The target is a TfoX N-terminal domain-containing protein. Its binding site spans strands bearing aromatic and other hydrophobic side chains, together with loops that carry several lysines.

Target sequence: MWDAKLKVYDELVAKCTRFKRKGKTVPYTSANGYMFSLLNKAGEIGIRFSKEVQEKYISEFNSGLYKSHNAIMKGYVLIPDEMLKNLNNVAKYLDESYDHVMSLEPK

The starting design is a 92-residue minibinder that meets this site with two helices.

Starting sequence: SSPRERARRRAIRELKAEIIFFTGAWVEEARDAIRDLEPELSEEEVEARLEGLARYIVRDLVEDGKKELGDERVEEEVLDEAIAELRRRIYQ

Here is the predicted structure of the unmutated complex.
Amino acid sequence: MWDAKLKVYDELVAKCTRFKRKGKTVPYTSANGYMFSLLNKAGEIGIRFSKEVQEKYISEFNSGLYKSHNAIMKGYVLIPDEMLKNLNNVAKYLDESYDHVMSLEPK
Amino acid sequence: SSPRERARRRAIRELKAEIIFFTGAWVEEARDAIRDLEPELSEEEVEARLEGLARYIVRDLVEDGKKELGDERVEEEVLDEAIAELRRRIYQ
């Protein structure tokens, strides 16, 4: 189960050219000092956006808030399994998330 | 030291940095969530809550790291330093 979820996440990140997957224990991506996607212990992929964009995408994806270690991750959208059937499409959202964190004050 | 020992030390340093970065990012998300859901808590109460949660997460990730690296010494080399750094970030 975990290995298959990690493989999907790694395939997703590999479709993007501006960042790489990090983390030996918690797989994630970060840029500009901000984490912007991760694979939680349940094997769910979350992607970070601004609050307004998060609300839009939760509705559009028919999805919900994203949690890690039982805490709601502000700005993150849970990527439903149905969307993961088309990783090229999800990669566009991951690229958008990268643009979002790059627009923030560097940390 | 040997090339193998230098590689091991690098892997442990990288693991420590990743644990600190992930848990730090998580703490900031949790801080915001606690303040939204329980606005009556004092800053000190929020910080104490966050330290307890951060200690739990660091220990969980150290156990994962011991398995990932196949090295029981990960706990001895990582745990206290990671917690000290996260306390510094929580109580800033």
């Amino acid at each position: 189960m975990w290995d298959a979820k990690l493989k999907v996440y790694d395939e997703l990140v590999a479709k993007c050219t501006r960042f790489k997957r990090k983390g030996k224990t918690v797989p994630y991506t970060s840029a500009n000092g901000y984490m912007f996607s991760l694979l939680n212990k349940a094997g769910e992929i979350g992607i970070r956006f601004s609050k307004e964009v998060q609300e839009k995408y939760i509705s559009e994806f028919n999805s919900g808030l994203y949690k890690s270690h039982n805490a709601i991750m502000k700005g993150y959208v849970l990527i439903p399994d149905e969307m993961l059937k088309n990783l090229n499409n999800v990669a566009k959202y991951l690229d958008e998330s990268y643009d979002h964190v790059m627009s923030l004050e560097p940390k | 030291s040997s090339p193998r020992e230098r590689a091991r030390r690098r892997a442990i340093r990288e693991l420590k940095a990743e644990i600190i970065f992930f848990t730090g990012a998580w703490v900031e998300e949790a801080r915001d969530a606690i303040r939204d859901l329980e606005p009556e808590l004092s800053e000190e109460e929020v910080e104490a809550r966050l330290e307890g949660l951060a200690r739990y997460i660091v220990r969980d990730l150290v156990e994962d790291g011991k398995k990932e690296l196949g090295d029981e010494r990960v706990e001895e080399e990582v745990l206290d330093e990671a917690i000290a750094e996260l306390r510094r970030r929580i109580y800033q």

Each design alters the incumbent, the best binder so far, and is compared with it. All structures and outcomes here are computed predictions, and none has been tested in an experiment.

## Design 1: D60T

Problem: Binder D60, on helix 2, forms a salt bridge with target K41 and a hydrogen bond with H69. What's D60T likely to do to binding?

Solution: Likely diminish it, so D60 stays. Threonine only grazes target K41 and loses the hydrogen bond, suggesting that the carboxylate matters here.

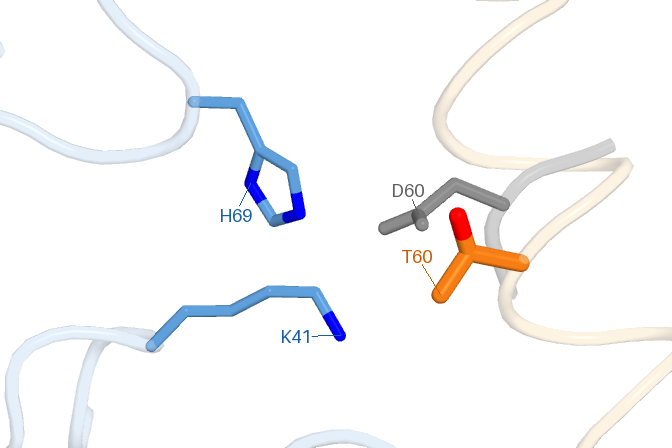
D60T beside target K41 and H69, with the old side chain gray, the new one orange and target residues blue. The close-ups each come from a single predicted structure, whose polar contacts are dashed; a bond that most other predictions lack is treated as absent in the text.

## Design 2: W26Y

Problem: Binder W26, on helix 1, touches target A71 and M73 and hydrogen-bonds to the S68 backbone. Does W26Y bring about stronger predicted binding?

Solution: No, it roughly matches the incumbent, which stays. Tyrosine reaches the same target residues and also hydrogen-bonds to S68, so one polar aromatic apparently stands in for another.

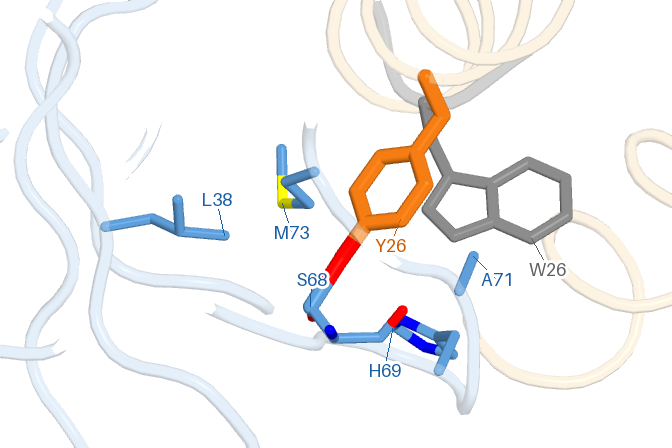
W26Y with target L38, S68, H69, A71 and M73.

## Design 3: F21N

Problem: Binder F21, on helix 1, lies against target Y28, S30 and G33. Is F21N predicted to be a gain-of-affinity substitution?

Solution: No, predicted affinity falls, and F21 stays. The variant cannot be placed reliably, but a polar amide may be costly to bury here.

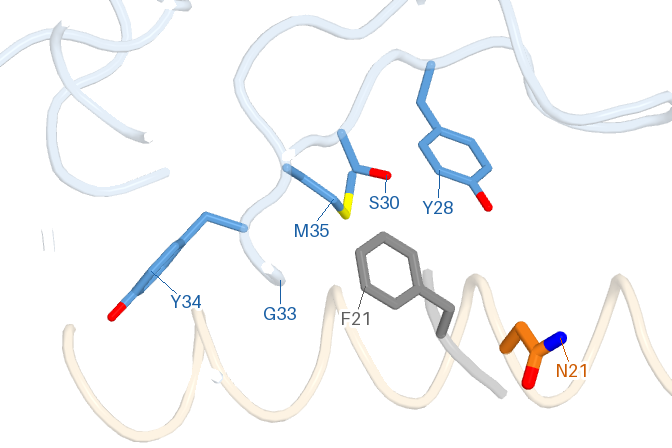
F21N with target Y28, S30, G33, Y34 and M35.

## Design 4: F21G

Problem: F21G removes the same ring from target Y28, S30 and G33, leaving no side chain. How does it fare against the incumbent?

Solution: About equally in the prediction, so it is not kept. Glycine hardly reaches target Y28, but binder F22 picks up that contact, perhaps compensating. Losing the ring therefore cannot alone explain the asparagine result.

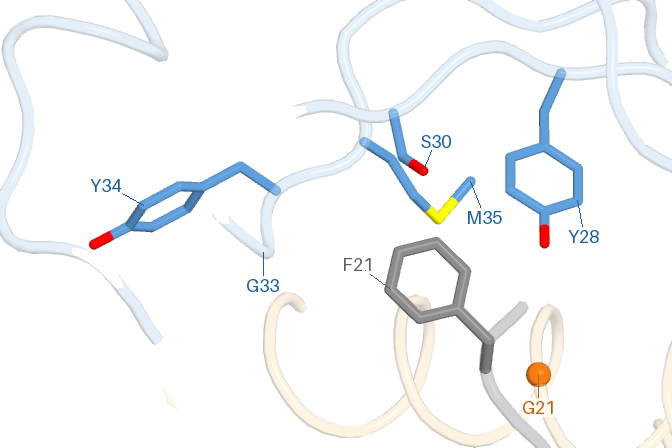
F21G with target Y28, S30, G33, Y34 and M35.

## Design 5: D32E

Problem: Binder D32, on helix 1, rests against target K74 and forms a salt bridge with it. What's D32E likely to do to binding?

Solution: Likely nothing, and the incumbent stays. The longer glutamate only brushes target K74, while binder E29 gains contact with target Y76. This salt bridge seems dispensable.

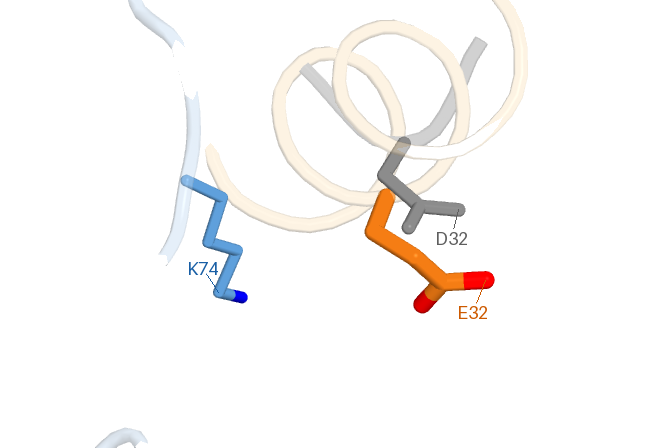
D32E with target K74.

## Design 6: A11Q and L69Q

Problem: Binder A11, on helix 1, and L69, on helix 2, have no lasting contact with the target. Do A11Q and L69Q together strengthen predicted binding?

Solution: No, predicted binding weakens, and both are dropped. Neither glutamine engages the target steadily, so the contacts do not explain the loss.

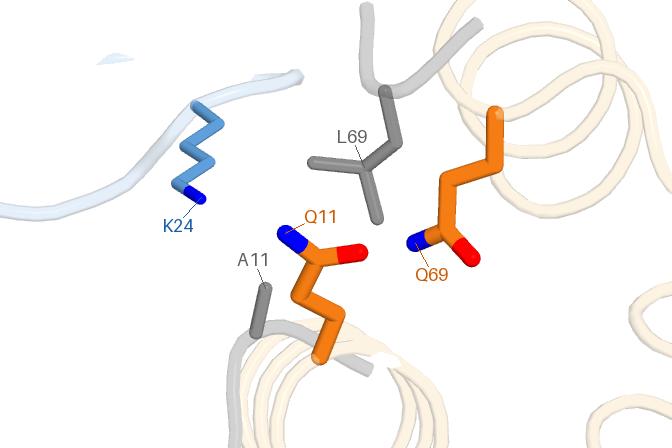
A11Q and L69Q with target K24.

## Design 7: E29V and G65Q

Problem: Binder E29, on helix 1, skims target R48, M73, K74 and Y76, while G65, on helix 2, skims target T25. Are E29V and G65Q a gain-of-affinity pair?

Solution: No, predicted affinity is about unchanged, and neither is kept. Valine settles against target M73 and glutamine against T25. Their individual effects could be small or could cancel.

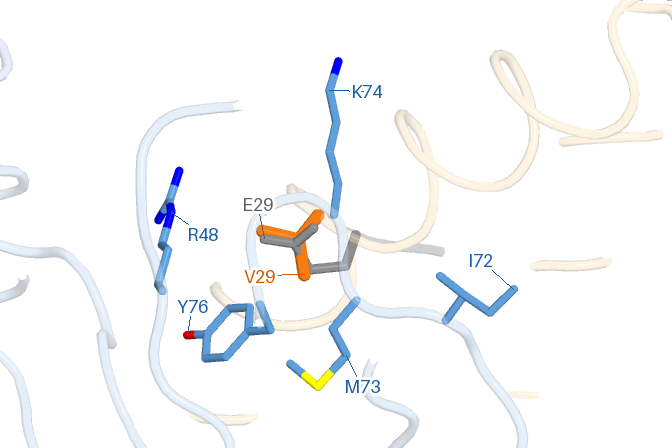
E29V with target R48, I72, M73, K74 and Y76.

## Design 8: A25V

Problem: Binder A25, on helix 1, sits against target M35. How does the A25V variant compare with the incumbent?

Solution: It is predicted to fare about equally, so alanine stays. Valine touches the same methionine, and its extra bulk seems tolerated without adding anything.

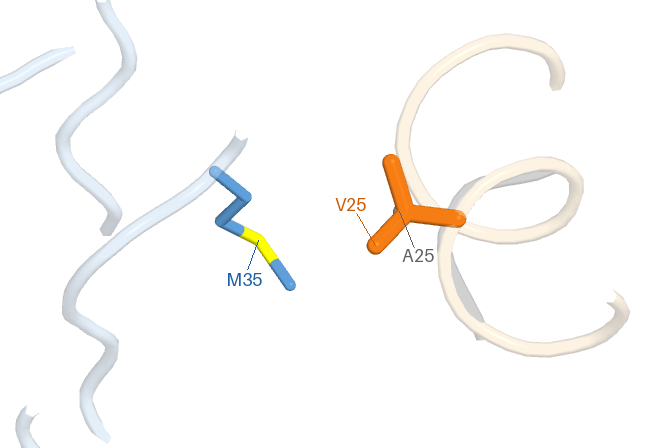
A25V with target M35.

## Design 9: E29A

Problem: Binder E29 makes only glancing contact with target R48, M73, K74 and Y76. What's E29A likely to do to binding?

Solution: Likely enhance it greatly, and this becomes the incumbent. Alanine nestles against target M73, and its backbone hydrogen-bonds to that of K74. Binder F21 now reaches target Y34, binder A33 reaches target I72, and binder E28 forms a salt bridge with target K107. A small side chain probably lets the backbones approach. Valine, tried alongside G65Q, did not make that backbone bond.

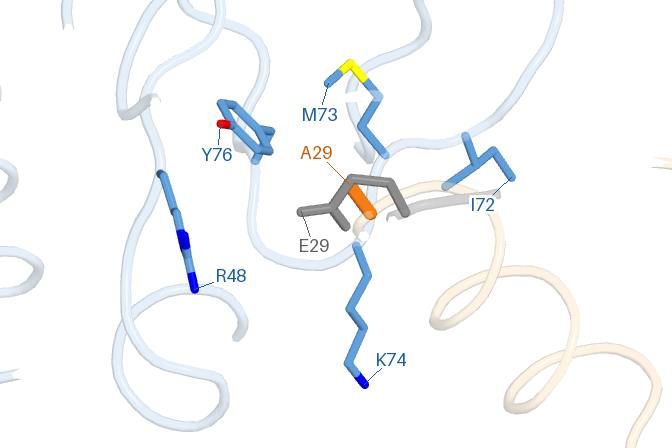
E29A with target R48, I72, M73, K74 and Y76.

## Design 10: A29W

Problem: Binder A29 now touches target M73 and bonds to the K74 backbone. Does A29W bring about stronger binding?

Solution: No, predicted binding weakens sharply, and A29 stays. No reliable bound arrangement emerges, consistent with a spot too tight for tryptophan.

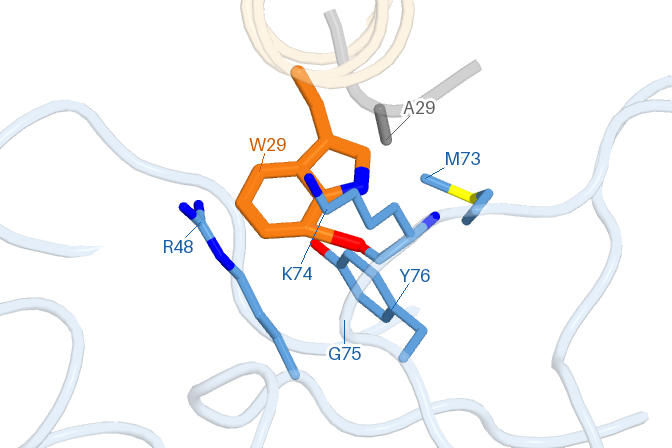
A29W with target R48, M73, K74, G75 and Y76.

## Design 11: E14D

Problem: Binder E14, on helix 1, forms a salt bridge with target K24. Is E14D a gain-of-affinity substitution?

Solution: No, predicted affinity is much the same, and E14 stays. The shorter aspartate loses steady contact with the target, suggesting that this bridge contributes little.

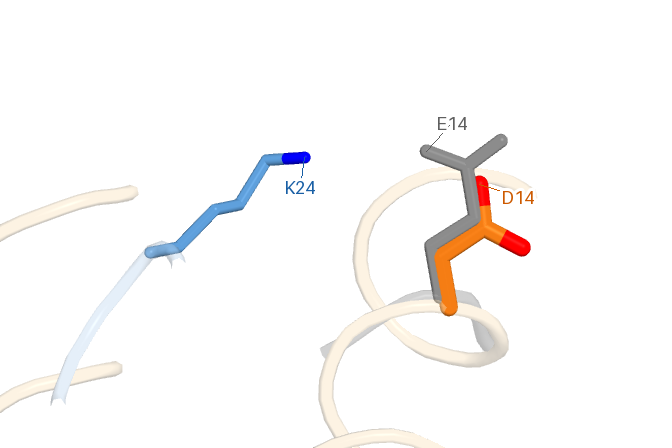
E14D with target K24.

## Design 12: E18Y

Problem: Binder E18, on helix 1, lies against target G23 and hydrogen-bonds to the K24 backbone. How does E18Y fare?

Solution: Far worse in the prediction, so E18 stays. Tyrosine touches target G23 and Y28 and bonds to the V26 backbone instead. Binder D60 loses its bond to target H69, and binder L61 leaves target V26. The ring may fit this loop less well than a carboxylate and disturb helix 2.

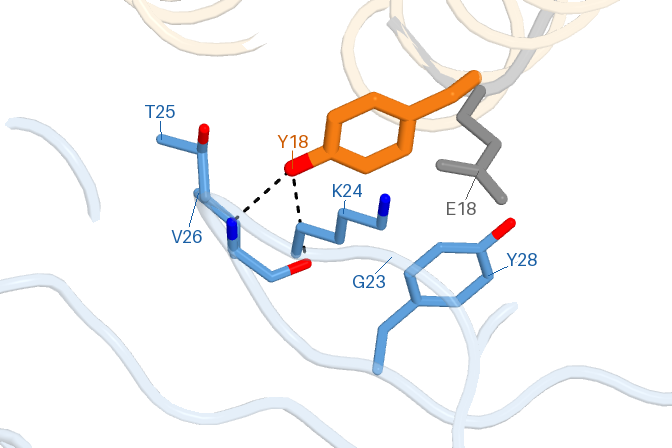
E18Y with target G23, K24, T25, V26 and Y28.

## Design 13: E18M and A33K

Problem: Binder E18 bonds to the target's K24 backbone, while A33, further along helix 1, touches target I72 and K74. What are E18M and A33K likely to do to binding?

Solution: Likely diminish it greatly, and both are dropped. The binder's placement becomes uncertain. Methionine lacks the carboxylate, and lysine brings bulk and positive charge near target K74, so either could be responsible.

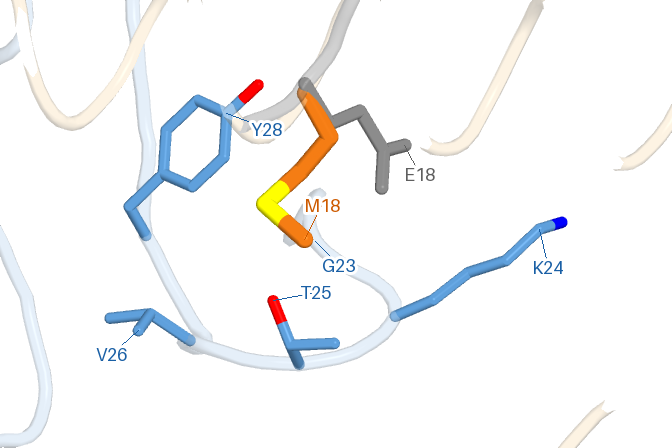
E18M, laid onto the earlier design's pose, with target G23, K24, T25, V26 and Y28.

## Design 14: A25I and I57Q

Problem: Binder A25 meets target M35, and I57, on helix 2, meets target H69. Do A25I and I57Q bring about stronger binding?

Solution: No, predicted binding is far weaker, and the incumbent stays. No convincing complex emerges. Isoleucine might crowd a spot that accepts valine, or glutamine might spoil a hydrophobic contact, but the pair cannot tell us which.

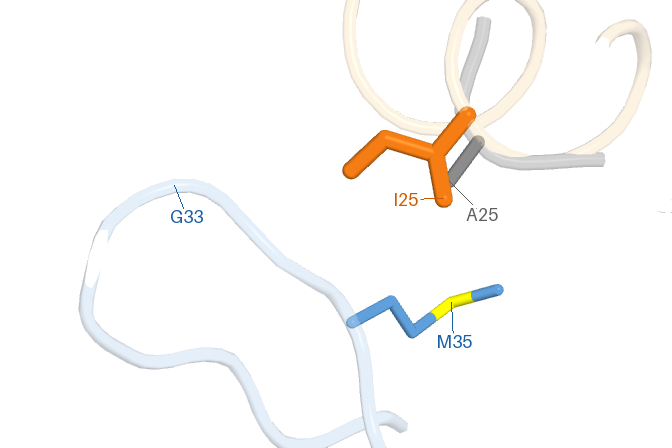
A25I with target G33 and M35.

## Design 15: E14R and F22D

Problem: Binder E14 pairs with target K24, while F22, also on helix 1, contacts target V26, M35, L38 and H69. Do E14R and F22D raise affinity?

Solution: No, predicted affinity drops steeply, and neither is kept. Arginine finds no steady partner. Aspartate hydrogen-bonds to the target backbone from K24 to V26, the binder shifts, and its E18 loses hold of that loop. Aspartate may compete with E18 while abandoning the hydrophobic patch, though arginine could also contribute.

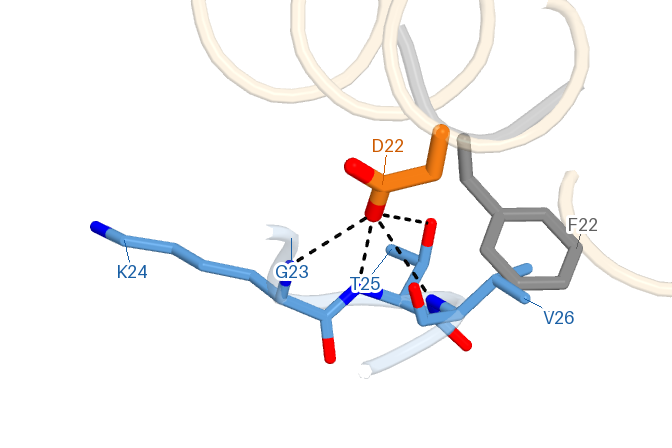
F22D, with the old binder laid onto the new pose, beside target G23, K24, T25 and V26.

## Design 16: E18K and E68W

Problem: Binder E18 holds the target loop at G23 and K24, while E68, on helix 2, just brushes that lysine. How does a variant with E18K and E68W fare?

Solution: It is predicted to fare far worse and is set aside. Tryptophan leans on target K24, but the new lysine loses the backbone bond, and binder F22 leaves target H69. The result fits a need for glutamate at 18 without isolating it.

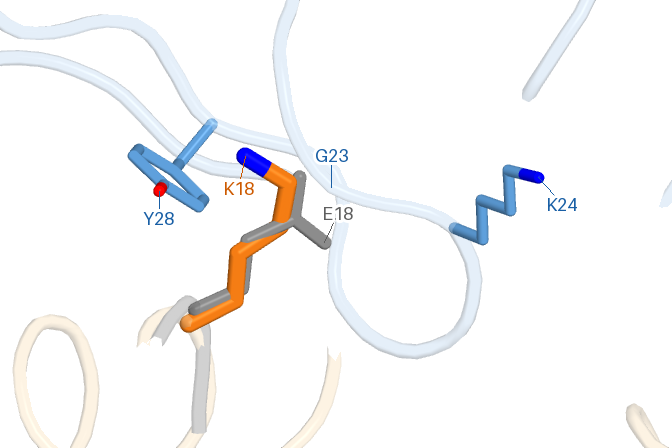
E18K with target G23, K24 and Y28.

## Design 17: F22V and D32G

Problem: Binder F22 contacts target V26, M35, L38 and H69, and binder D32 rests on target K74. What are F22V and D32G likely to do to binding?

Solution: Likely enhance it, and both enter the incumbent. Valine meets target V26 and Y28, while glycine scarcely reaches K74. Binder W26 gains target V26 and L38, giving up A71 and the S68 backbone bond. A smaller hydrophobic residue at 22 may allow better packing, but neither substitution can be credited alone.

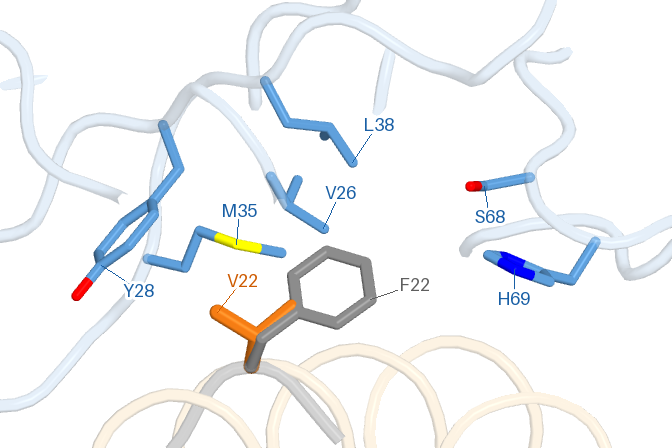
F22V with target V26, Y28, M35, L38, S68 and H69.

## Design 18: W26I

Problem: Binder W26 now touches target V26, L38, S68, H69 and M73. Does W26I bring about stronger binding?

Solution: Yes, stronger binding is predicted, and it is kept. Isoleucine retains only target S68 and M73, but binder L37 gains target I72 and binder L61 gains target T25. Trimming the side chain may let both helices settle closer. Tyrosine, tried in an earlier background, was still a bulky aromatic.

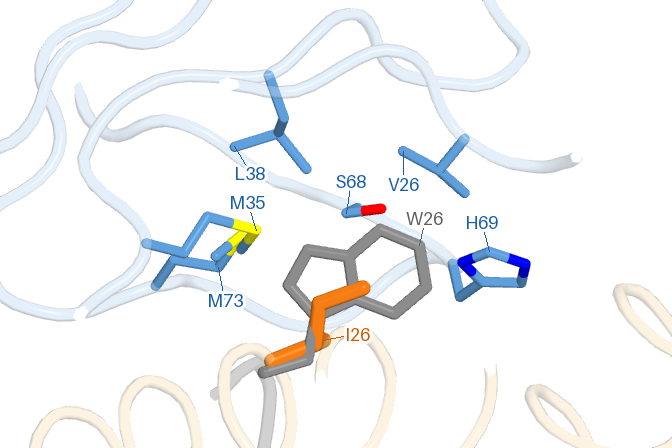
W26I with target V26, M35, L38, S68, H69 and M73.

## What the target wants

The best design carries F22V, W26I, E29A and D32G. It ranks far above the start, with a confidently predicted interface.

Final sequence: SSPRERARRRAIRELKAEIIFVTGAIVEAARGAIRDLEPELSEEEVEARLEGLARYIVRDLVEDGKKELGDERVEEEVLDEAIAELRRRIYQ

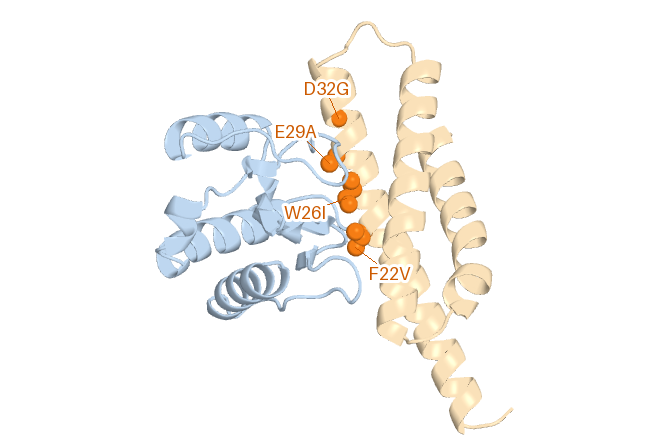
The final complex, with the target pale blue, the binder pale orange and side chains that differ from the start as orange spheres.

The predictions favor a compact, nonpolar face on binder helix 1. Alanine at 29 is the clearest case, fitting against target M73 and Y76 with a backbone bond to K74. Isoleucine is favored at binder position 26, as is valine at 22 when paired with glycine at 32. Binder F21 and A25 cover the patch around target M35, although glycine at 21 and valine at 25 are tolerated in the starting design.

They also favor two binder carboxylates: E18, hydrogen-bonded to the target loop at K24 and T25, and D60, paired with target K41 and H69. The salt bridges from binder positions 14 and 32 appear optional.

The predictions argue against replacing E18 or D60, and against asparagine at 21 or tryptophan at 29. With less certainty, because they come from paired substitutions, they also disfavor aspartate at 22, lysine at 33, and isoleucine at 25 combined with glutamine at 57.